User: What surface does this minibinder cover on phage tail assembly chaperone G from Clostridium sp.?

Target: MKIKIMQDGKQKEFTSGEVSGSAFRKFLVARDIIIEADKTGEFTVEMFDKMVDFIVTAFDKKFSADELLDSMDIVDINLLILEIQKEVNKETEKKMNRLISTL

Starting binder: SIVERVALELLELIIFNSIFYGGEFSAQRRAFSLLRDFRRNNGGVDLERVRRELKSIIREFRAELSEAAEPRERRQLSFAFKFKKKKFSS

Folding the sequences together gives this model.
């Protein structure tokens, strides 16, 4: 998955790899935040900071939280989390197909 | 054995997605029971039947996963729209 971040006055493109163990733990926090916020209608700065932290971690800290926030608005950040979920689903589908073929 | 390896990999994949979606998939129990029964019989059971059962479990998991994924995508989109309206006002 690819995103564009402003670094040093230039737009740079970054690619995420597979979700590491530490990034996965933070994804679970971001997931629970979205579920809770949808139920309650409340969204806090703490929740937002945790979502930002997940994204920075998922890209191996190749950019800072400040650089991310200067490059993407709040809507973009939420849609990025959805795109990460879609990538996890694609990888799961590939693994299922491989298992069926192995049988 | 191939059957045992596939069952273990399938369990791992189901458990990962169970955590990811915050729910339990019935395919997990089927895969666990199949692996346990296979090991108790020292792999001496009808391998074709076990292979068919594993494929059936994978198809069930795929269906369950699809049902979990669709509401999650709608929730994320709904959240994005709420975000536009709710700014950091409070």
């Amino acid at each position: 998955m690819k995103i564009k971040i402003m670094q040093d006055g230039k737009q740079k493109e970054f690619t995420s790899g597979e979700v590491s163990g530490s990034a996965f733990r933070k994804f679970l926090v971001a997931r629970d935040i979205i579920i809770e916020a949808d139920k309650t209608g409340e969204f806090t700065v703490e929740m937002f900071d945790k979502m930002v932290d997940f994204i920075v971690t998922a890209f191996d800290k190749k950019f800072s939280a400040d650089e991310l926030l200067d490059s993407m608005d709040i809507v973009d950040i939420n849609l990025l989390i959805l795109e990460i979920q879609k990538e996890v689903n694609k990888e799961t589908e590939k693994k299922m197909n491989r298992l069926i073929s192995t049988l | 054995s191939i059957v045992e390896r596939v069952a273990l990999e399938l369990l791992e994949l189901i458990i990962f997605n169970s955590i990811f979606y915050g729910g339990e998939f019935s395919a997990q129990r089927r895969a666990f029971s199949l692996l346990r029964d296979f090991r108790r019989n020292n792999g001496g059971v009808d391998l074709e039947r076990v292979r068919r059962e594993l494929k059936s479990i994978i198809r069930e998991f795929r269906a369950e996963l699809s049902e979990a994924a669709e509401p999650r995508e709608r929730r994320q989109l709904s959240f994005a729209f709420k975000f536009k309206k709710k700014k950091f006002s409070s």

Model: The binder's first and third helices cover a mostly helical surface, from the target's F24 and R31 through a nonpolar patch around F43 to the long helix ending near L103. All structures and effects on binding here are computational predictions, not measurements.

User: The binder's Y21 hydrogen-bonds to the target's N89. What does Y21E do?

Model: Predicted binding is reduced. Glutamate keeps that bond, so the ring's bulk or neutrality probably matters too.

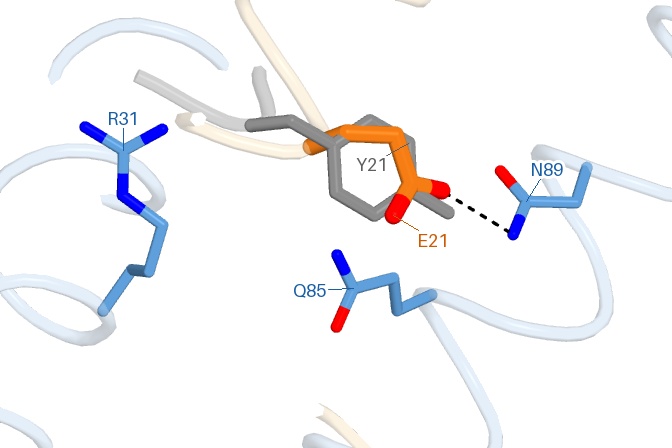
Y21E near target R31, Q85 and N89, with the old side chain gray, the new orange and target residues blue. Here and below, any dashes link polar atoms that lie close in one sampled model; the description keeps to bonds found in a majority of the models.

User: What about Y21F+R51Q+K82W+K86R? Besides Y21's bond, binder R51 bonds to target L103's backbone and K82 pairs with target D38, while binder K86 has no steady partner.

Model: This variant scores below the start. Those polar bonds vanish, with F21 resting on target Q85 and W82 on G41. Their loss may explain it, but no replacement is isolated.

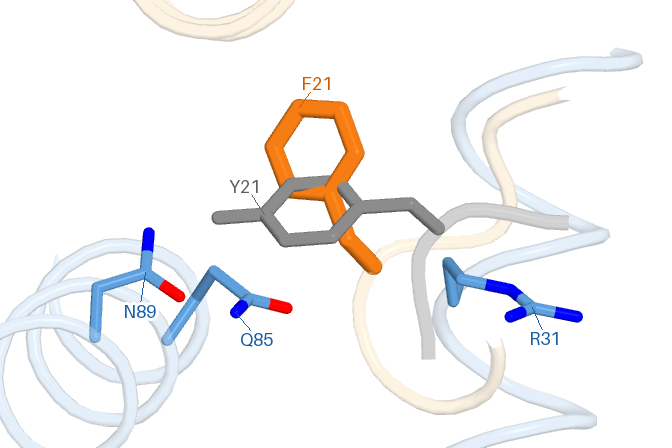
Y21F near target R31, Q85 and N89.

User: And K82H alone, at that salt bridge to target D38?

Model: Predicted binding is unchanged. Histidine makes no lasting contact, so the bridge seems dispensable here.

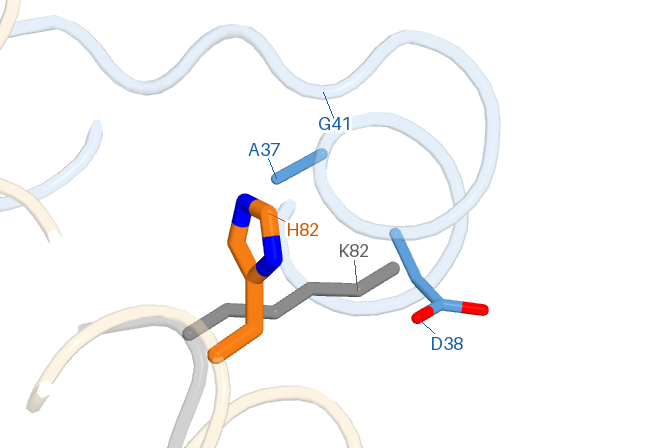
K82H near target A37, D38 and G41.

User: Consider F20I+K55F+R72Q+F79L. On the target, F20 touches F24, F27, R31, Q85 and V88, K55 touches L103, R72 lies against R31 and Q85, and F79 fills the patch around F43.

Model: It ranks higher and becomes the incumbent, carrying all four forward. I20 keeps target F24, F27 and R31, F55 adds I100, and L79 retains only A37 and N78. Q72 removes a positive charge beside target R31, plausibly easing repulsion, though the credit cannot yet be divided.

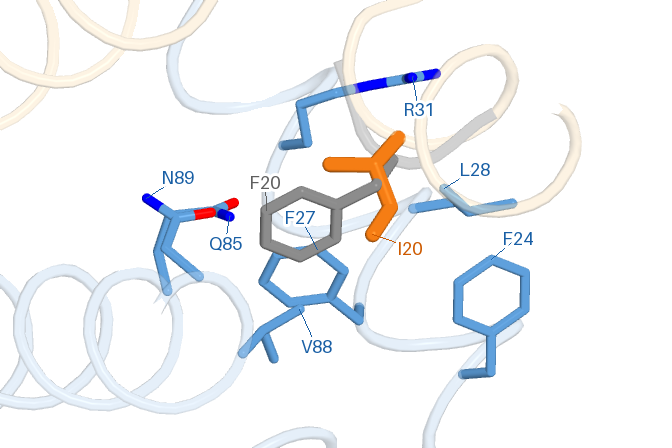
F20I near target F24, F27, R31, Q85 and V88.

User: Binder F55 lies on target I100 and L103. How does F55K fare?

Model: It scores level with the incumbent. Lysine still reaches L103, suggesting the ring adds little.

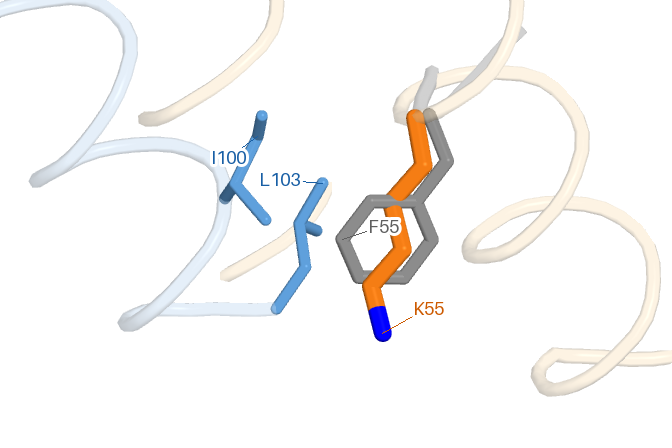
F55K near target I100 and L103.

User: What of L79F, where leucine touches target A37 and N78?

Model: Predicted binding holds steady, so leucine stays. Phenylalanine regains target I34, F43 and M51, but these contacts bring no evident benefit in this setting.

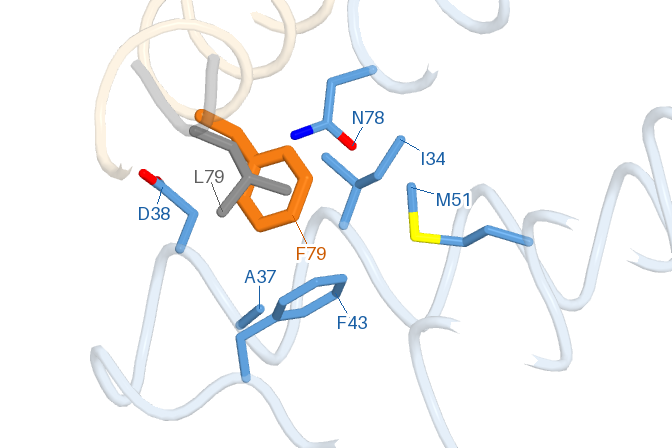
L79F near target I34, A37, F43, M51 and N78.

User: And F55H, replacing the ring on target I100 and L103?

Model: The computed effect is neutral. Histidine keeps only L103, and this position appears tolerant.

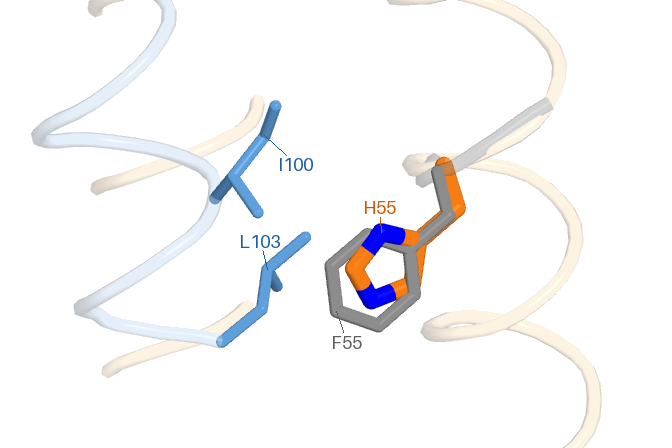
F55H near target I100 and L103.

User: The binder's loop residue K87 forms a salt bridge with target D73. What does K87R do?

Model: The ranking does not move. Arginine finds no stable partner, so that bridge probably contributes little.

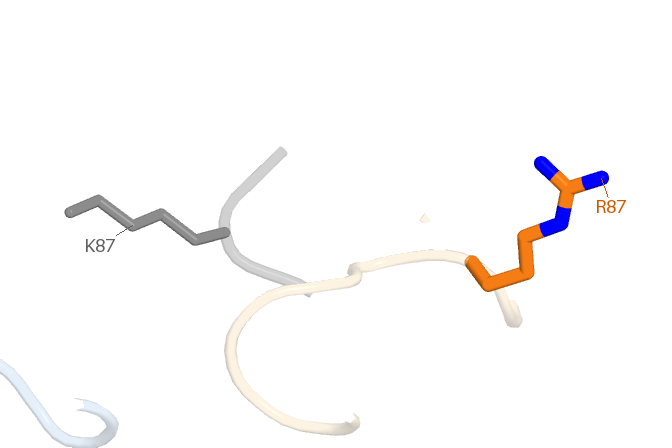
K87R, with the old binder laid onto the new pose and no target residue close enough to draw.

User: Does K87N, removing the charge facing target D73, differ?

Model: Predicted binding is again unchanged. Asparagine merely grazes target V75, consistent with a loosely held loop position.

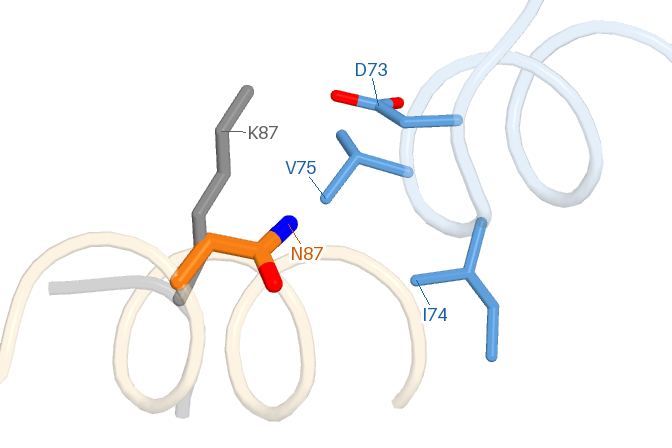
K87N near target D73, I74 and V75.

User: Binder F83 sits against target F43, I74 and N78. How about F83Q?

Model: That is computed to be unfavorable. Glutamine keeps only I74, and a polar amide is probably a poor cover for this oily patch.

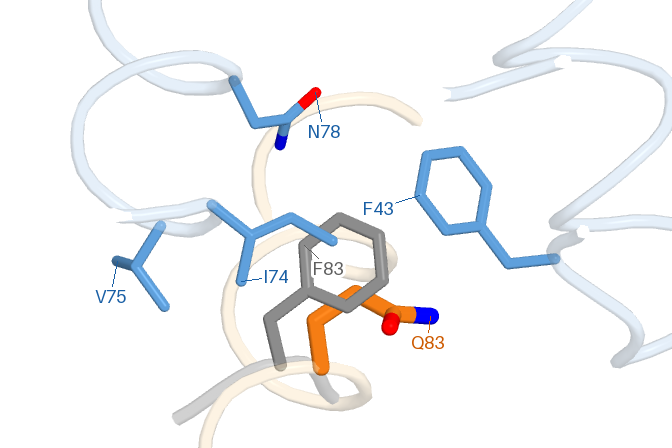
F83Q near target F43, I74, V75 and N78.

User: What about R5Q+I20T+R62K+L65M? On the target, R5 brushes T102, I20 meets F24, F27 and R31, R62 engages E93, M96 and N97, and L65 touches T92.

Model: The variant ranks lower. Q5 has no steady contact and M65 keeps target T92. T20 loses target F24, while K62 loses the E93 salt bridge and N97 hydrogen bond. Either loss could matter, but they are not separated.

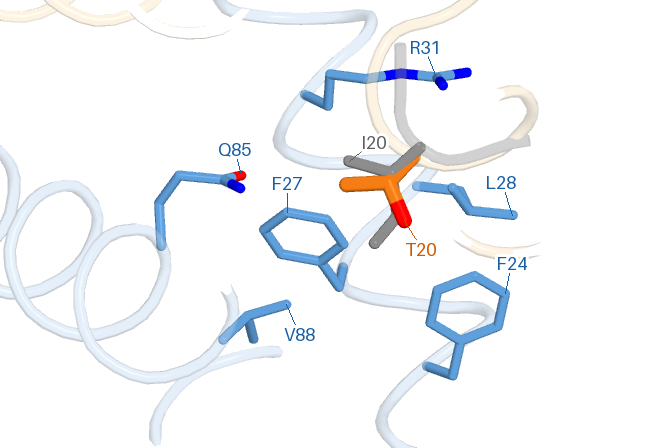
I20T near target F24, F27 and R31.

User: Binder N17 hydrogen-bonds to target T92. What happens with N17Q?

Model: It scores alongside the incumbent. The longer amide makes the same bond, which may be enough.

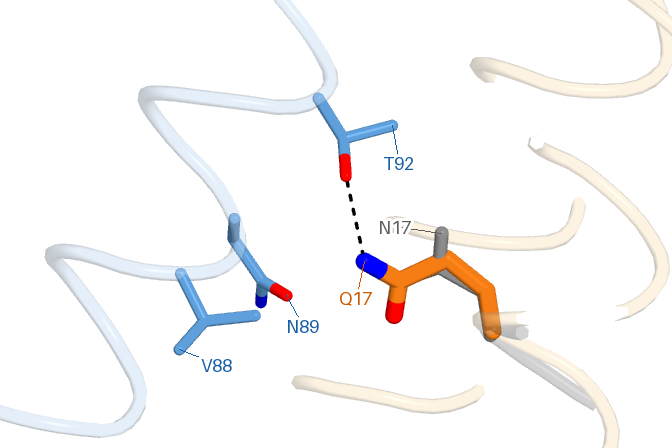
N17Q near target V88, N89 and T92.

User: In the incumbent, K82 only skims target A37 and D38. And K82R?

Model: Predicted binding stays the same. Arginine skims those and G41, apparently gaining no firm hold.

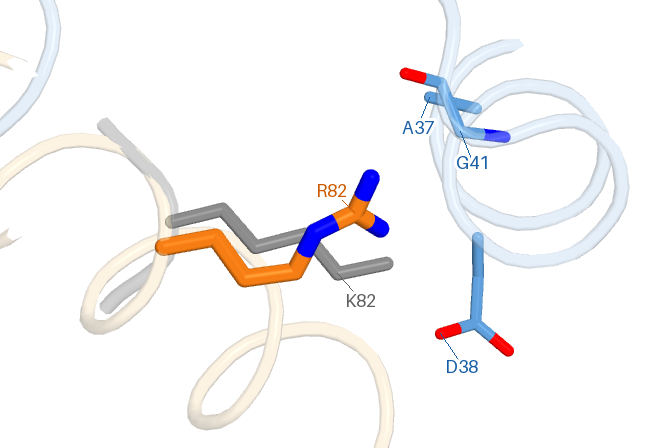
K82R near target A37, D38 and G41.

User: Binder Q76 rests on target I34 and L82. What does Q76F do?

Model: Predicted binding is improved, making this the incumbent. The ring keeps both and adds target I81, while its backbone bonds to N78. An aromatic side chain likely suits these aliphatic neighbors better than an amide.

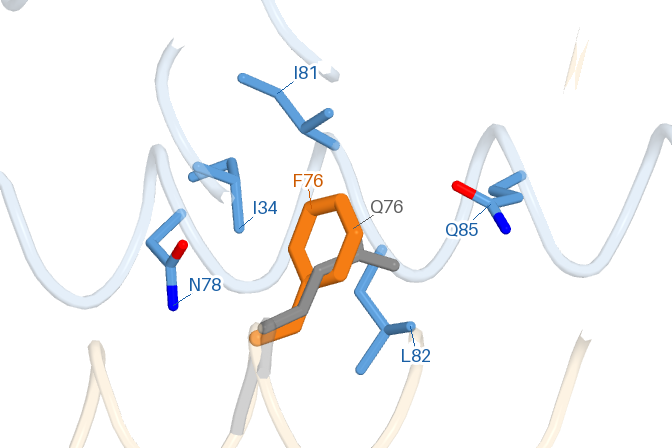
Q76F near target I34, N78, I81 and L82.

User: Binder L79 now touches target I34 and A37. How does L79F fare here?

Model: This time it is computed to be favorable and is carried forward. F79 also reaches target F43, M51, I74 and N78, with a backbone bond to D38. Since the same replacement is neutral beside Q76, F76 may help seat this ring.

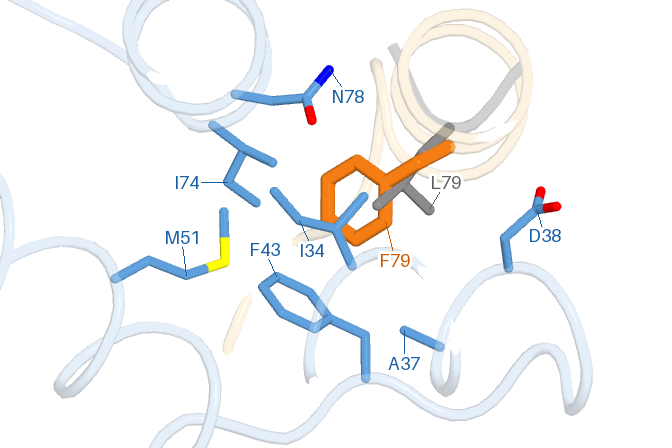
L79F near target I34, A37, D38, F43, M51, I74 and N78.

User: What of L13R, where leucine lies on target T92 and K95?

Model: It ranks about the same. Arginine adds target M96 but brings its charge near K95, and the effects may cancel.

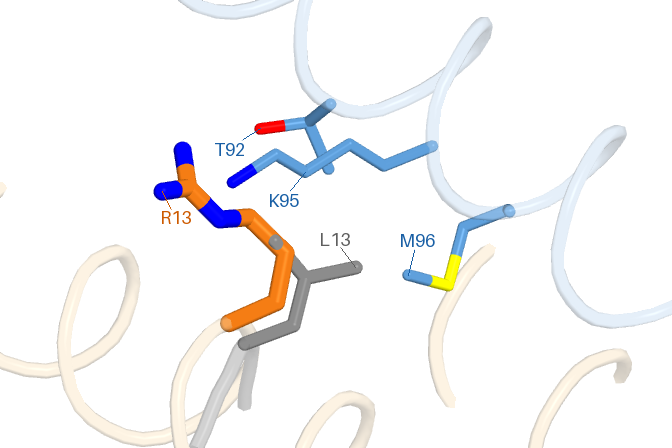
L13R near target T92, K95 and M96.

User: Binder I20 contacts target F24, F27 and R31. And I20F?

Model: Predicted binding is reduced, although the ring adds target Q85 and V88. Neighboring binder I19 loses target L28, hinting that the extra bulk disturbs the fit. This supports a role for isoleucine in the earlier combined gain.

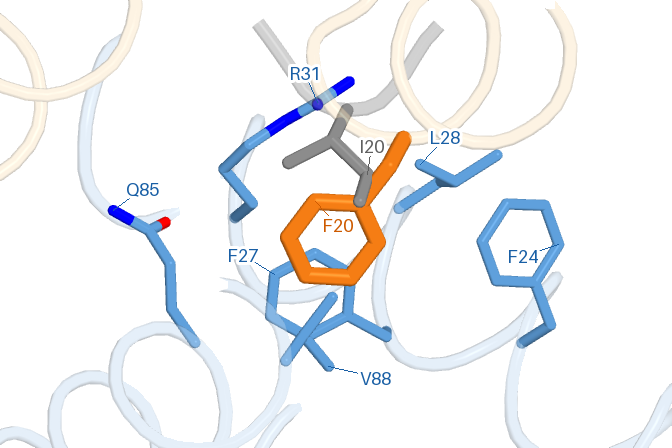
I20F near target F24, F27, L28, Q85 and V88.

User: Binder Y21 now leans on target Q85 while bonding to N89. What does Y21V do?

Model: It scores far below the incumbent. Valine scarcely reaches target R31, Q85 or N89, and seems too short to supply either tyrosine's packing or its bond.

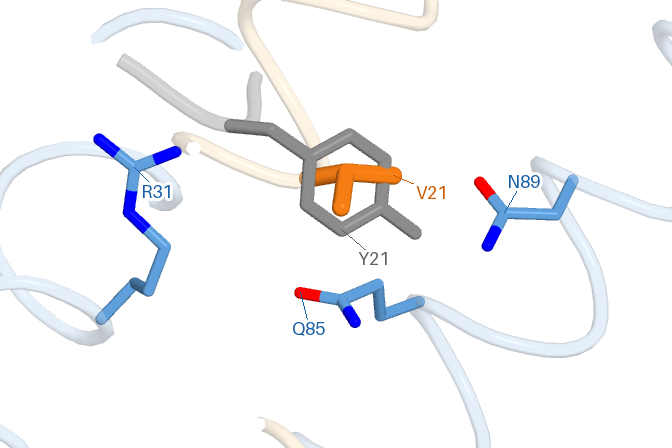
Y21V near target R31, Q85 and N89.

User: Binder L10 touches target L99. How about L10Y?

Model: The computed effect is unfavorable. Tyrosine keeps L99, packs against target M96 and bonds to its backbone, but binder V6 loses target T102 and E9 loses R98. Crowding is possible, though those contacts also come and go with distant replacements.

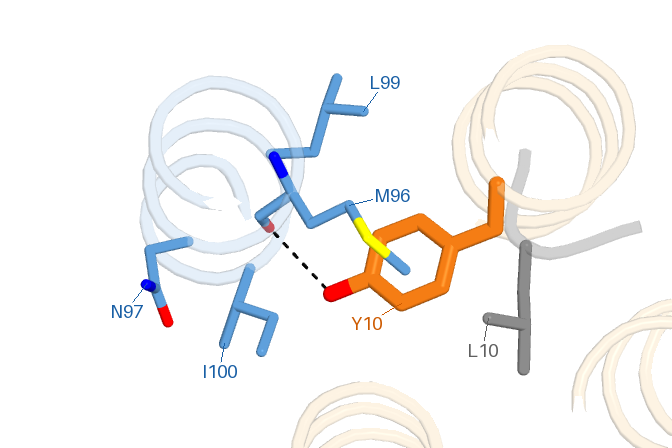
L10Y near target M96, N97, L99 and I100.

User: Which design is best overall?

Model: The incumbent with F20I+K55F+R72Q+Q76F, with position 79 back to phenylalanine. It ranks far above the start, with a confidently predicted interface.

Final binder: SIVERVALELLELIIFNSIIYGGEFSAQRRAFSLLRDFRRNNGGVDLERVRRELFSIIREFRAELSEAAEPQERRFLSFAFKFKKKKFSS

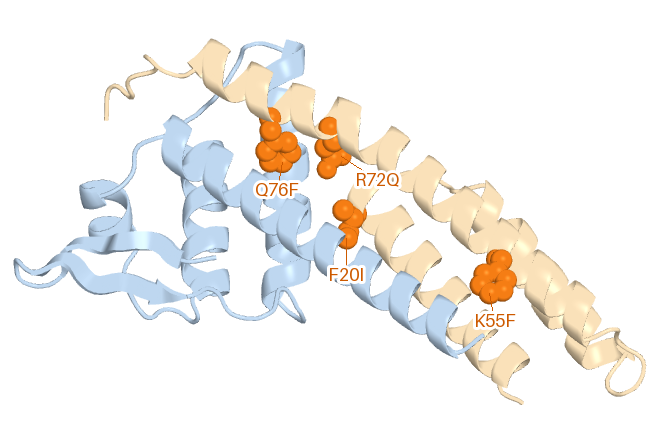
The final complex, with the target pale blue, the binder pale orange and side chains differing from the start as orange spheres.

User: What does this target want from a binder?

Model: The predictions favor phenylalanines at binder positions 76, 79 and 83, covering the target's nonpolar surface around I34, F43 and I81, with the benefit at 79 appearing only alongside F76. They favor compact, nonpolar isoleucine at 20 against target F24 and F27, and tyrosine at 21, combining a ring on Q85 with a hydrogen bond to N89.

Binder L10 against target L99 is preferred to tyrosine. Neutral Q72 beside target R31, and R62 pairing with target E93, are reasonable to keep, though neither is tested alone. Binder positions 13, 17, 55, 82 and 87 tolerate the single replacements tried.

The predictions argue against a short or acidic side chain at 21, glutamine at 83, and larger rings at 10 or 20, where added contacts come with reduced predicted binding.